User: The target is a winged helix-turn-helix domain-containing protein from Bacteroidales, possibly just one domain of it: MMDREVIGLNAGLVWNALNNSEEKLTLKGLKKVTKLKDKELYAAIGWLSREDKISIEEVEGGDLLIGLI

The starting binder is a nanobody: QVQLVESGGALVQPGGSLRLSCAASGFTDDNSRERWYRQAPGKEREWVAGISHRSGRKSYEDSVEGRFTISRDDARNTVYLQMNSLKPEDTAVYYCTKTIFPPHPFSADEYWGQGTQVTVSS

Structure prediction before any mutation:
């Protein structure tokens, strides 16, 4: 069950993971650290992107590289 | 509850240097990230640089990388932006901002300073 409050809380978890990392994280890395499932993670990324908190780069292999701006 | 005060903005010739300061007072938490933004007249505010307090990781917008350096003095609870090789296009009001974990679902707890004017002109 994923509503606005859950998505926002998951965005906080993703933000915290990025803030405590010495490097940008791939989506795989973020899944490992946050233990979020794909749909939860993508929604959180969308939330942070709307808040102008992250950069998103596409890397070789089709993964995304996410960092705080 | 957190207050941010920028200082150091000035009029400088192209090629010159400035150091901006952002002093924070009030509640502090090392689970935070500070950023600099700038806004030129008639343009949208744009991100310039960021630094995470706990990890120390820095990031820069492409046009300033190599010229600007963000840093933090924990003892003074102050973030700096060292700006070298200044160009006329760097002219803007510079703002510092601070985000403190945990971000709430409806908005992150984000604090902004009042801004400091940097003018690069011959």

Where do they meet?

Model: Every structure and outcome here is computed, and none is measured. Numbering runs sequentially along each chain. The binder's CDR3 loop lies against a helical target surface including Leu9, Gly12 and Trp15. CDR1 reaches target Asn16, Asn19, Asp52, Leu68 and Ile69, while CDR2 meets Asn19, Asn20 and Glu22. The binder's framework contributes Tyr37 and Trp47.

User: What does the first round show, with lysine in place of Arg35 in the binder's CDR1?

Model: It scores below the start, which remains the running best. Lysine still rests against target Ile69 but loses arginine's hydrogen bond to the Asp52 backbone, and binder Tyr37 loses its bonds to Asp52 too. Arginine's branched tip probably suits this polar patch better.

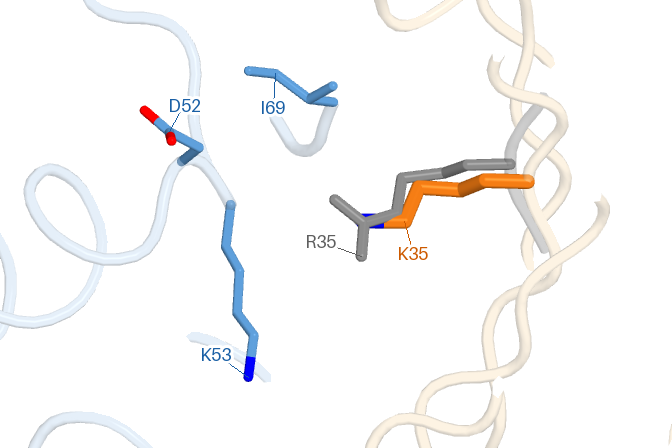
Lysine (orange) in place of Arg35 (gray), with target Asp52, Lys53 and Ile69 in blue. In every panel, a dashed line is a polar contact in that particular model; only those that persist from model to model count as bonds in the text.

User: And phenylalanine in place of Asn31, in CDR1?

Model: That variant is predicted to bind more weakly. Asparagine hydrogen-bonds to target Asn16 and Asn19, which a phenyl ring cannot do. No reliable pose emerges, so the ring's contacts are unknown.

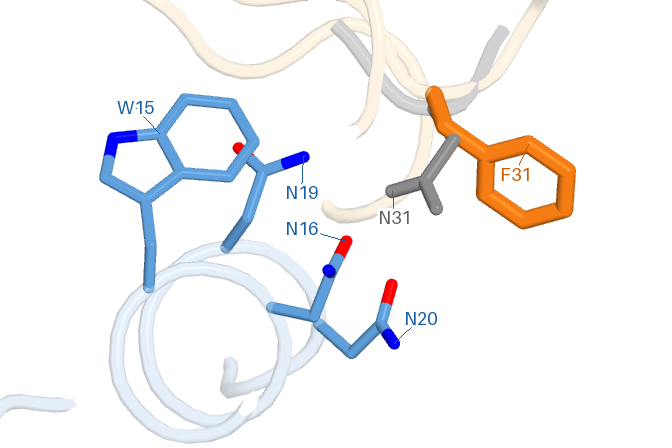
Phenylalanine in place of Asn31, with target Asn16, Asn19 and Asn20.

User: What about isoleucine in place of Arg33, in the same loop?

Model: It scores far below the running best. Arginine lies against target Trp15 and Leu68 and hydrogen-bonds to the backbones of Leu68 and Ile69. The variant cannot be placed with confidence, plausibly because isoleucine lacks both the reach and the donor groups.

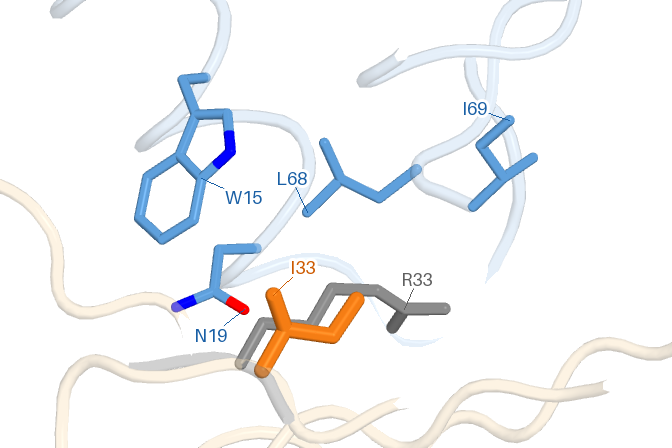
Isoleucine in place of Arg33, with target Trp15, Leu68 and Ile69.

User: How does aspartate fare in place of both Ser55 in CDR2 and Ser107 in CDR3?

Model: Predicted binding is far weaker. Ser55 only grazes target Asn19 and Ser21, and Ser107 grazes target Glu51. A negative charge near that glutamate might be repelled, but the pose is uncertain and neither replacement is isolated.

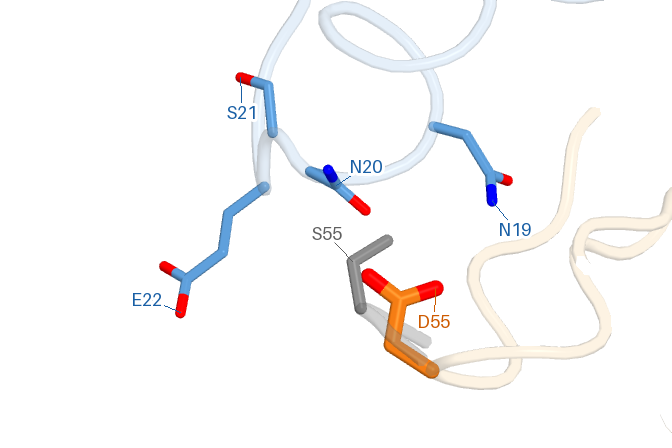
Aspartate in place of Ser55, with target Asn19, Ser21 and Glu22.

User: And glycine in place of Ser52 with lysine in place of Arg57, both in CDR2?

Model: The pair scores far below the running best. Glycine removes the hydroxyl that bonds to target Asn19, and lysine alters a side chain resting on target Glu22. The new contacts are unclear, and either change could be responsible.

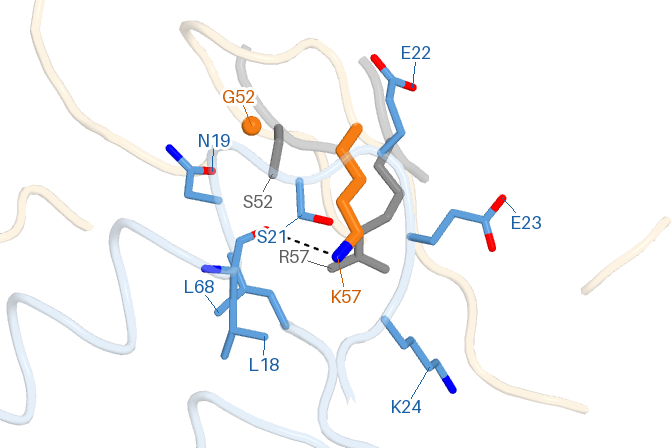
Glycine in place of Ser52 and lysine in place of Arg57, with target Asn19 and Glu22.

User: What if isoleucine in place of Arg33 comes with serine in place of Arg54, in CDR2?

Model: This is predicted to bind far more weakly, so the start is kept. Besides Arg33, it gives up an arginine that bonds to target Asn20, and it yields no dependable pose. Isoleucine alone is already very costly, so serine's share is unknown.

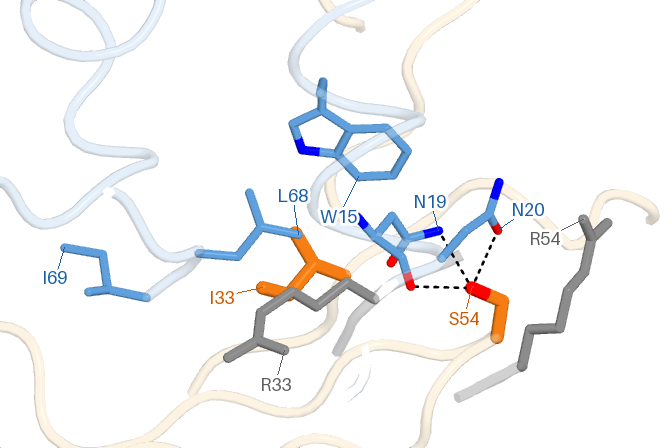
Isoleucine in place of Arg33 and serine in place of Arg54, with target Trp15, Asn20 and Leu68.

User: What about tyrosine in place of Phe101 and lysine in place of Pro105, in CDR3?

Model: The pair scores above the start and becomes the running best. Phenylalanine sits against target Gly12, Trp15 and Asn16. Tyrosine stays on that helix, also touches Ala11 and Leu48, and hydrogen-bonds to target Trp47 and Glu51, while its backbone bonds to Asn16. Lysine only brushes target Leu9, where proline packed, and binder Glu110 gains a salt bridge to target Lys53. The added hydroxyl may help, though this round cannot separate the replacements.

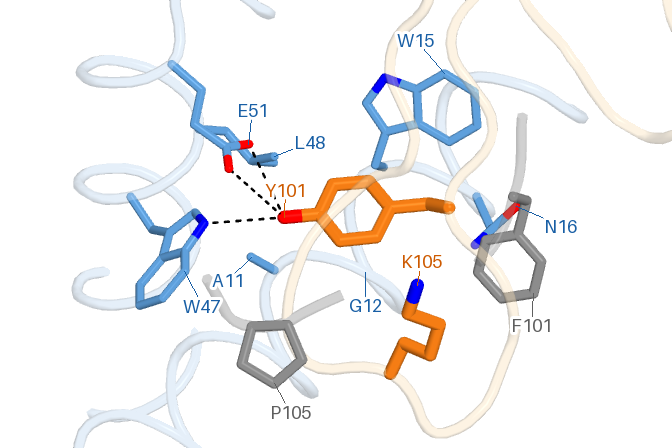
Tyrosine in place of Phe101 and lysine in place of Pro105, with target Trp15, Trp47 and Glu51.

User: On that design, what does lysine in place of Arg35 do alongside histidine in place of Ser52?

Model: The result scores far below the running best. Lysine trades the bond to the target's Asp52 backbone for one to Ile69. Histidine touches target Asn19 without serine's hydrogen bond, and binder Ser55 loses its bond there too. Both polar patches seem sensitive to side-chain shape.

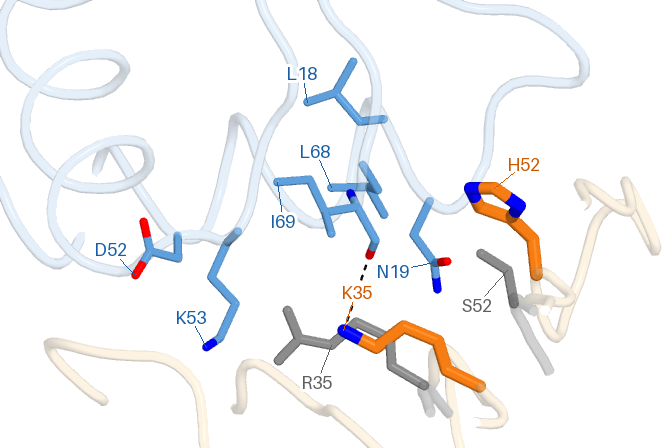
Lysine in place of Arg35 and histidine in place of Ser52, with target Asn19, Asp52 and Ile69.

User: And glycine in place of both Asn31 and CDR3's Ala108?

Model: Predicted binding is tighter, and both are carried forward. Gly31 gives up side-chain bonds to target Asn16, Asn19 and Asn20 but keeps its backbone bond to Asn19, while binder Arg54 picks up Asn20. Position 108 has no steady contact either way. The contacts do not readily explain the gain.

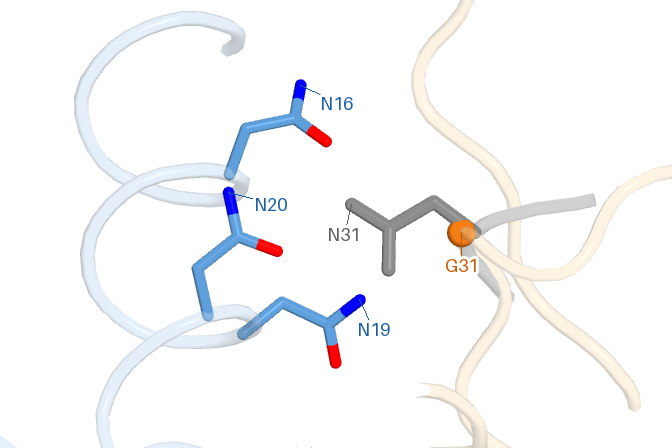
Glycine in place of Asn31, with target Asn16, Asn19 and Asn20.

User: What happens with glutamine in place of Arg35 and lysine in place of Arg57?

Model: They score far below the running best. Glutamine loses the bond to target Asp52 and hardly reaches Ile69, and binder Arg33 loses its bond to target Leu68. Lysine keeps contact with target Glu22 but not Glu23. Shorter reach may matter at either position.

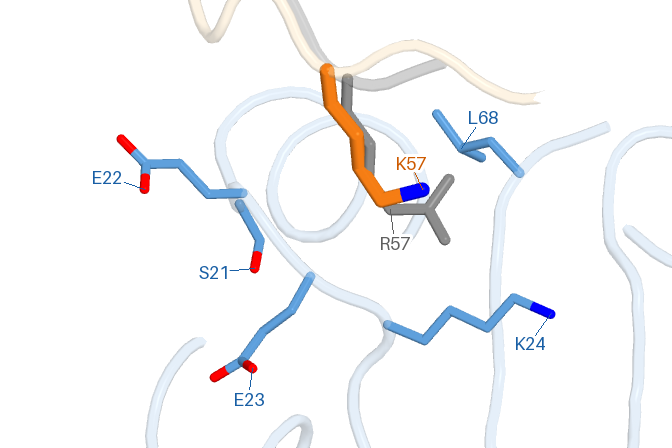
Lysine in place of Arg57, with target Glu22, Glu23 and Lys24.

User: And phenylalanine in place of Arg57?

Model: It is predicted to bind more tightly and becomes the running best. Arginine lies along target Glu22 and Glu23 but brings its positive charge near Lys24. The neutral ring contacts all three, probably using their hydrocarbon portions while avoiding that repulsion.

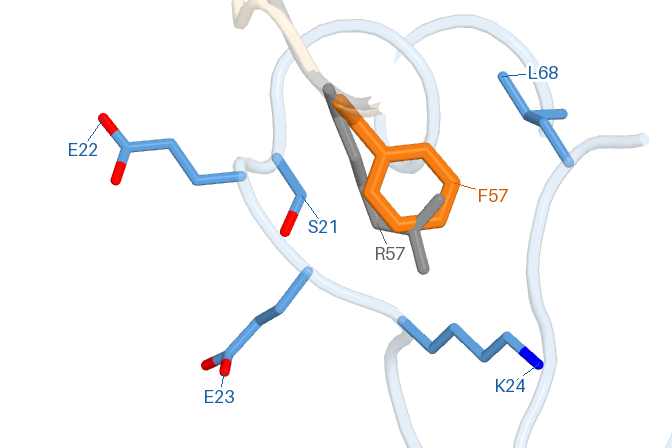
Phenylalanine in place of Arg57, with target Glu22, Glu23 and Lys24.

User: How about leucine in place of Gly31 with histidine in place of Ser55?

Model: This round scores below the running best. Leucine keeps the backbone bond to target Asn19. Histidine bonds to target Asn20, giving up serine's bonds to the Asn19 and Ser21 backbones. Added bulk at either position may fit less well.

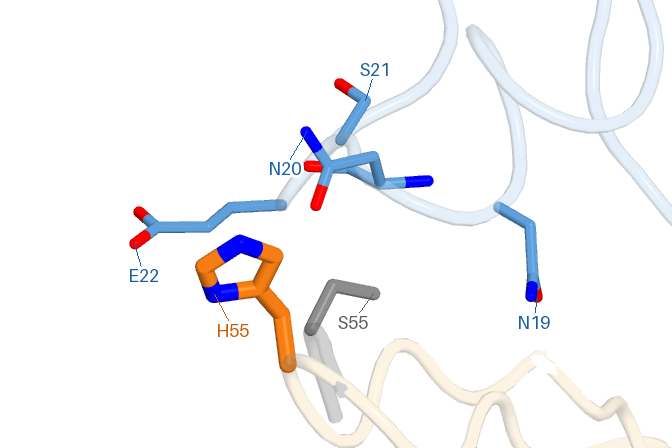
Histidine in place of Ser55, with target Asn19, Asn20 and Ser21.

User: What about glycine in place of CDR1's Asp29 and proline in place of Lys105?

Model: The pair scores about level with the running best, which stays. Position 29 has no steady contact before or after. Proline settles against target Glu5 and Leu9, but binder Arg35 and Tyr37 lose bonds to target Asp52, so gains and losses may cancel.

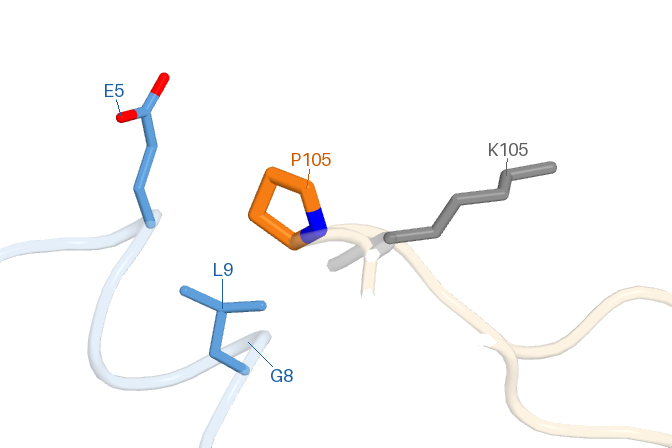
Proline in place of Lys105, with target Glu5 and Leu9 and the old binder overlaid on the new pose.

User: And glutamine in place of Arg35 with tryptophan in place of Ser59, in CDR2?

Model: Far weaker binding is predicted. Glutamine loses the bonds to the target's Asp52 and Ile69 backbones. Tryptophan loses serine's bond to the target's Leu68 backbone and only skims Glu23. Together they appear to loosen the hold on the target's C-terminal end.

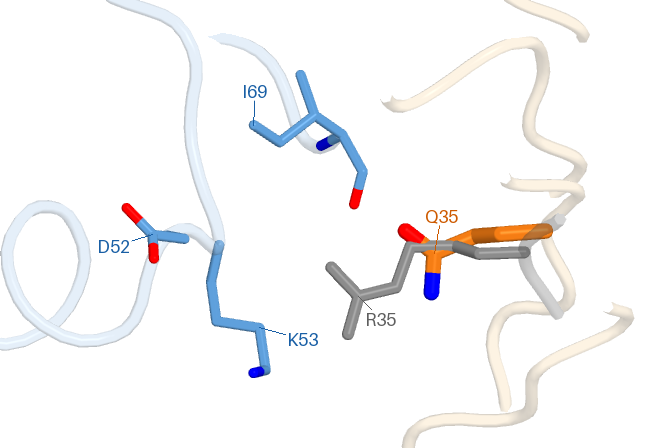
Glutamine in place of Arg35, with target Asp52, Lys53 and Ile69.

User: What does proline in place of Lys105 do alone?

Model: Predicted binding is essentially unchanged, and lysine stays. Where lysine just brushes target Leu9, proline contacts Glu5 and Leu9 and makes a backbone bond to Arg4, but binder Phe106 loses some packing. This indifference suggests that Tyr101 accounts for the earlier paired gain.

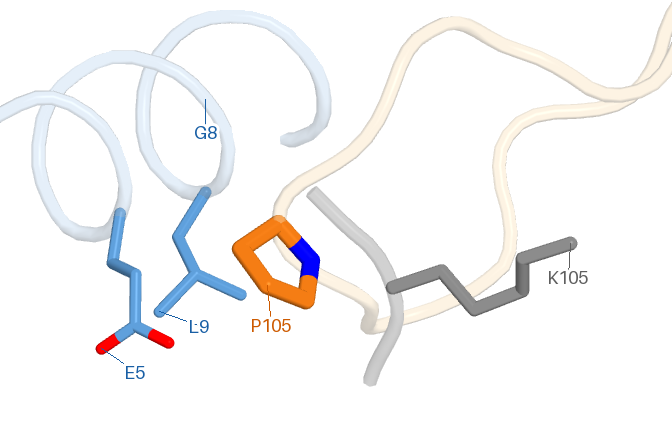
Proline in place of Lys105, with target Glu5, Gly8 and Leu9 and the old binder overlaid on the new pose.

User: And arginine in place of Phe57 with phenylalanine in place of Tyr101?

Model: That scores far below the running best. Arginine bonds to the target's Leu68 backbone but loses the packing against Lys24. Phenylalanine loses the bond to target Glu51 and the contact with Leu48. Both reversals plausibly contribute, in unknown shares.

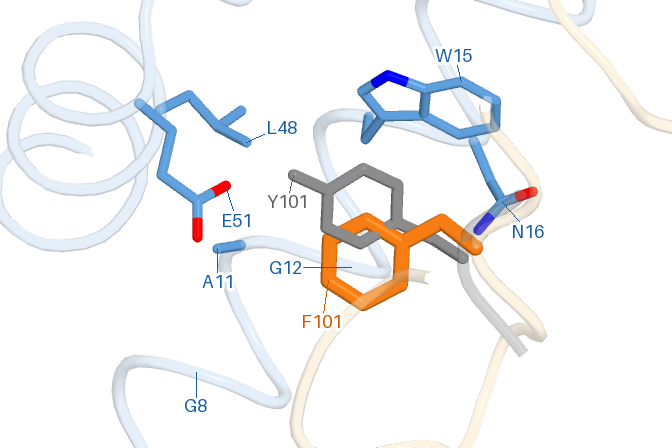
Phenylalanine in place of Tyr101, with target Trp15, Leu48 and Glu51.

User: What about asparagine in place of Phe106, in CDR3?

Model: It scores about the same, and phenylalanine stays. Asparagine still contacts target Glu5, Gly8 and Leu9, losing only target Trp47, so the ring seems dispensable.

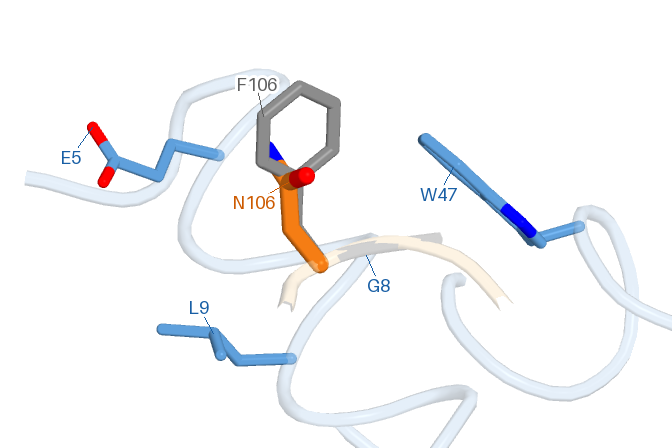
Asparagine in place of Phe106, with target Glu5, Gly8, Leu9 and Trp47.

User: Which design comes out best overall?

Model: The one carrying Gly31, Phe57, Tyr101, Lys105 and Gly108, which scores far above the start: QVQLVESGGALVQPGGSLRLSCAASGFTDDGSRERWYRQAPGKEREWVAGISHRSGFKSYEDSVEGRFTISRDDARNTVYLQMNSLKPEDTAVYYCTKTIYPPHKFSGDEYWGQGTQVTVSS

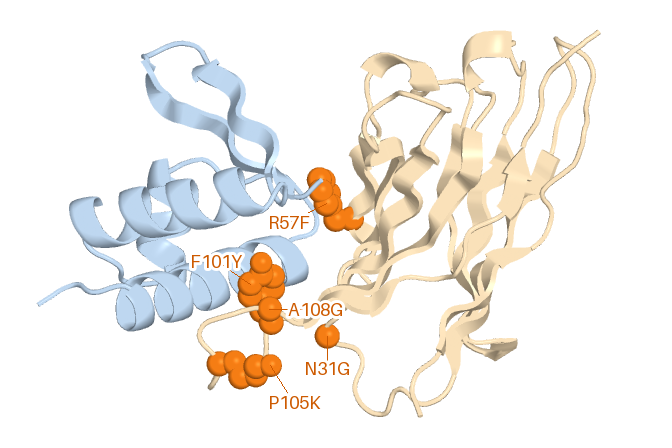
The whole final complex, with the target pale blue, the binder pale orange and side chains that differ from the start as orange spheres.

User: What does this target want from a binder?

Model: The predictions favor arginine at binder positions 33 and 35, reaching the target backbone at Asp52, Leu68 and Ile69. They favor tyrosine at 101, lying against target Trp15 and bonding to Glu51, and a neutral ring at 57 along the target's Glu22 to Lys24 loop. Glycine at 31 and serines at 52, 55 and 59 are also preferred, though mostly on evidence from paired replacements. Positions 105 and 106 tolerate the alternatives tried.

The predictions argue against shortening either arginine, adding bulk around target Asn19, placing positive charge beside target Lys24, or putting aspartate at binder positions 55 and 107 together.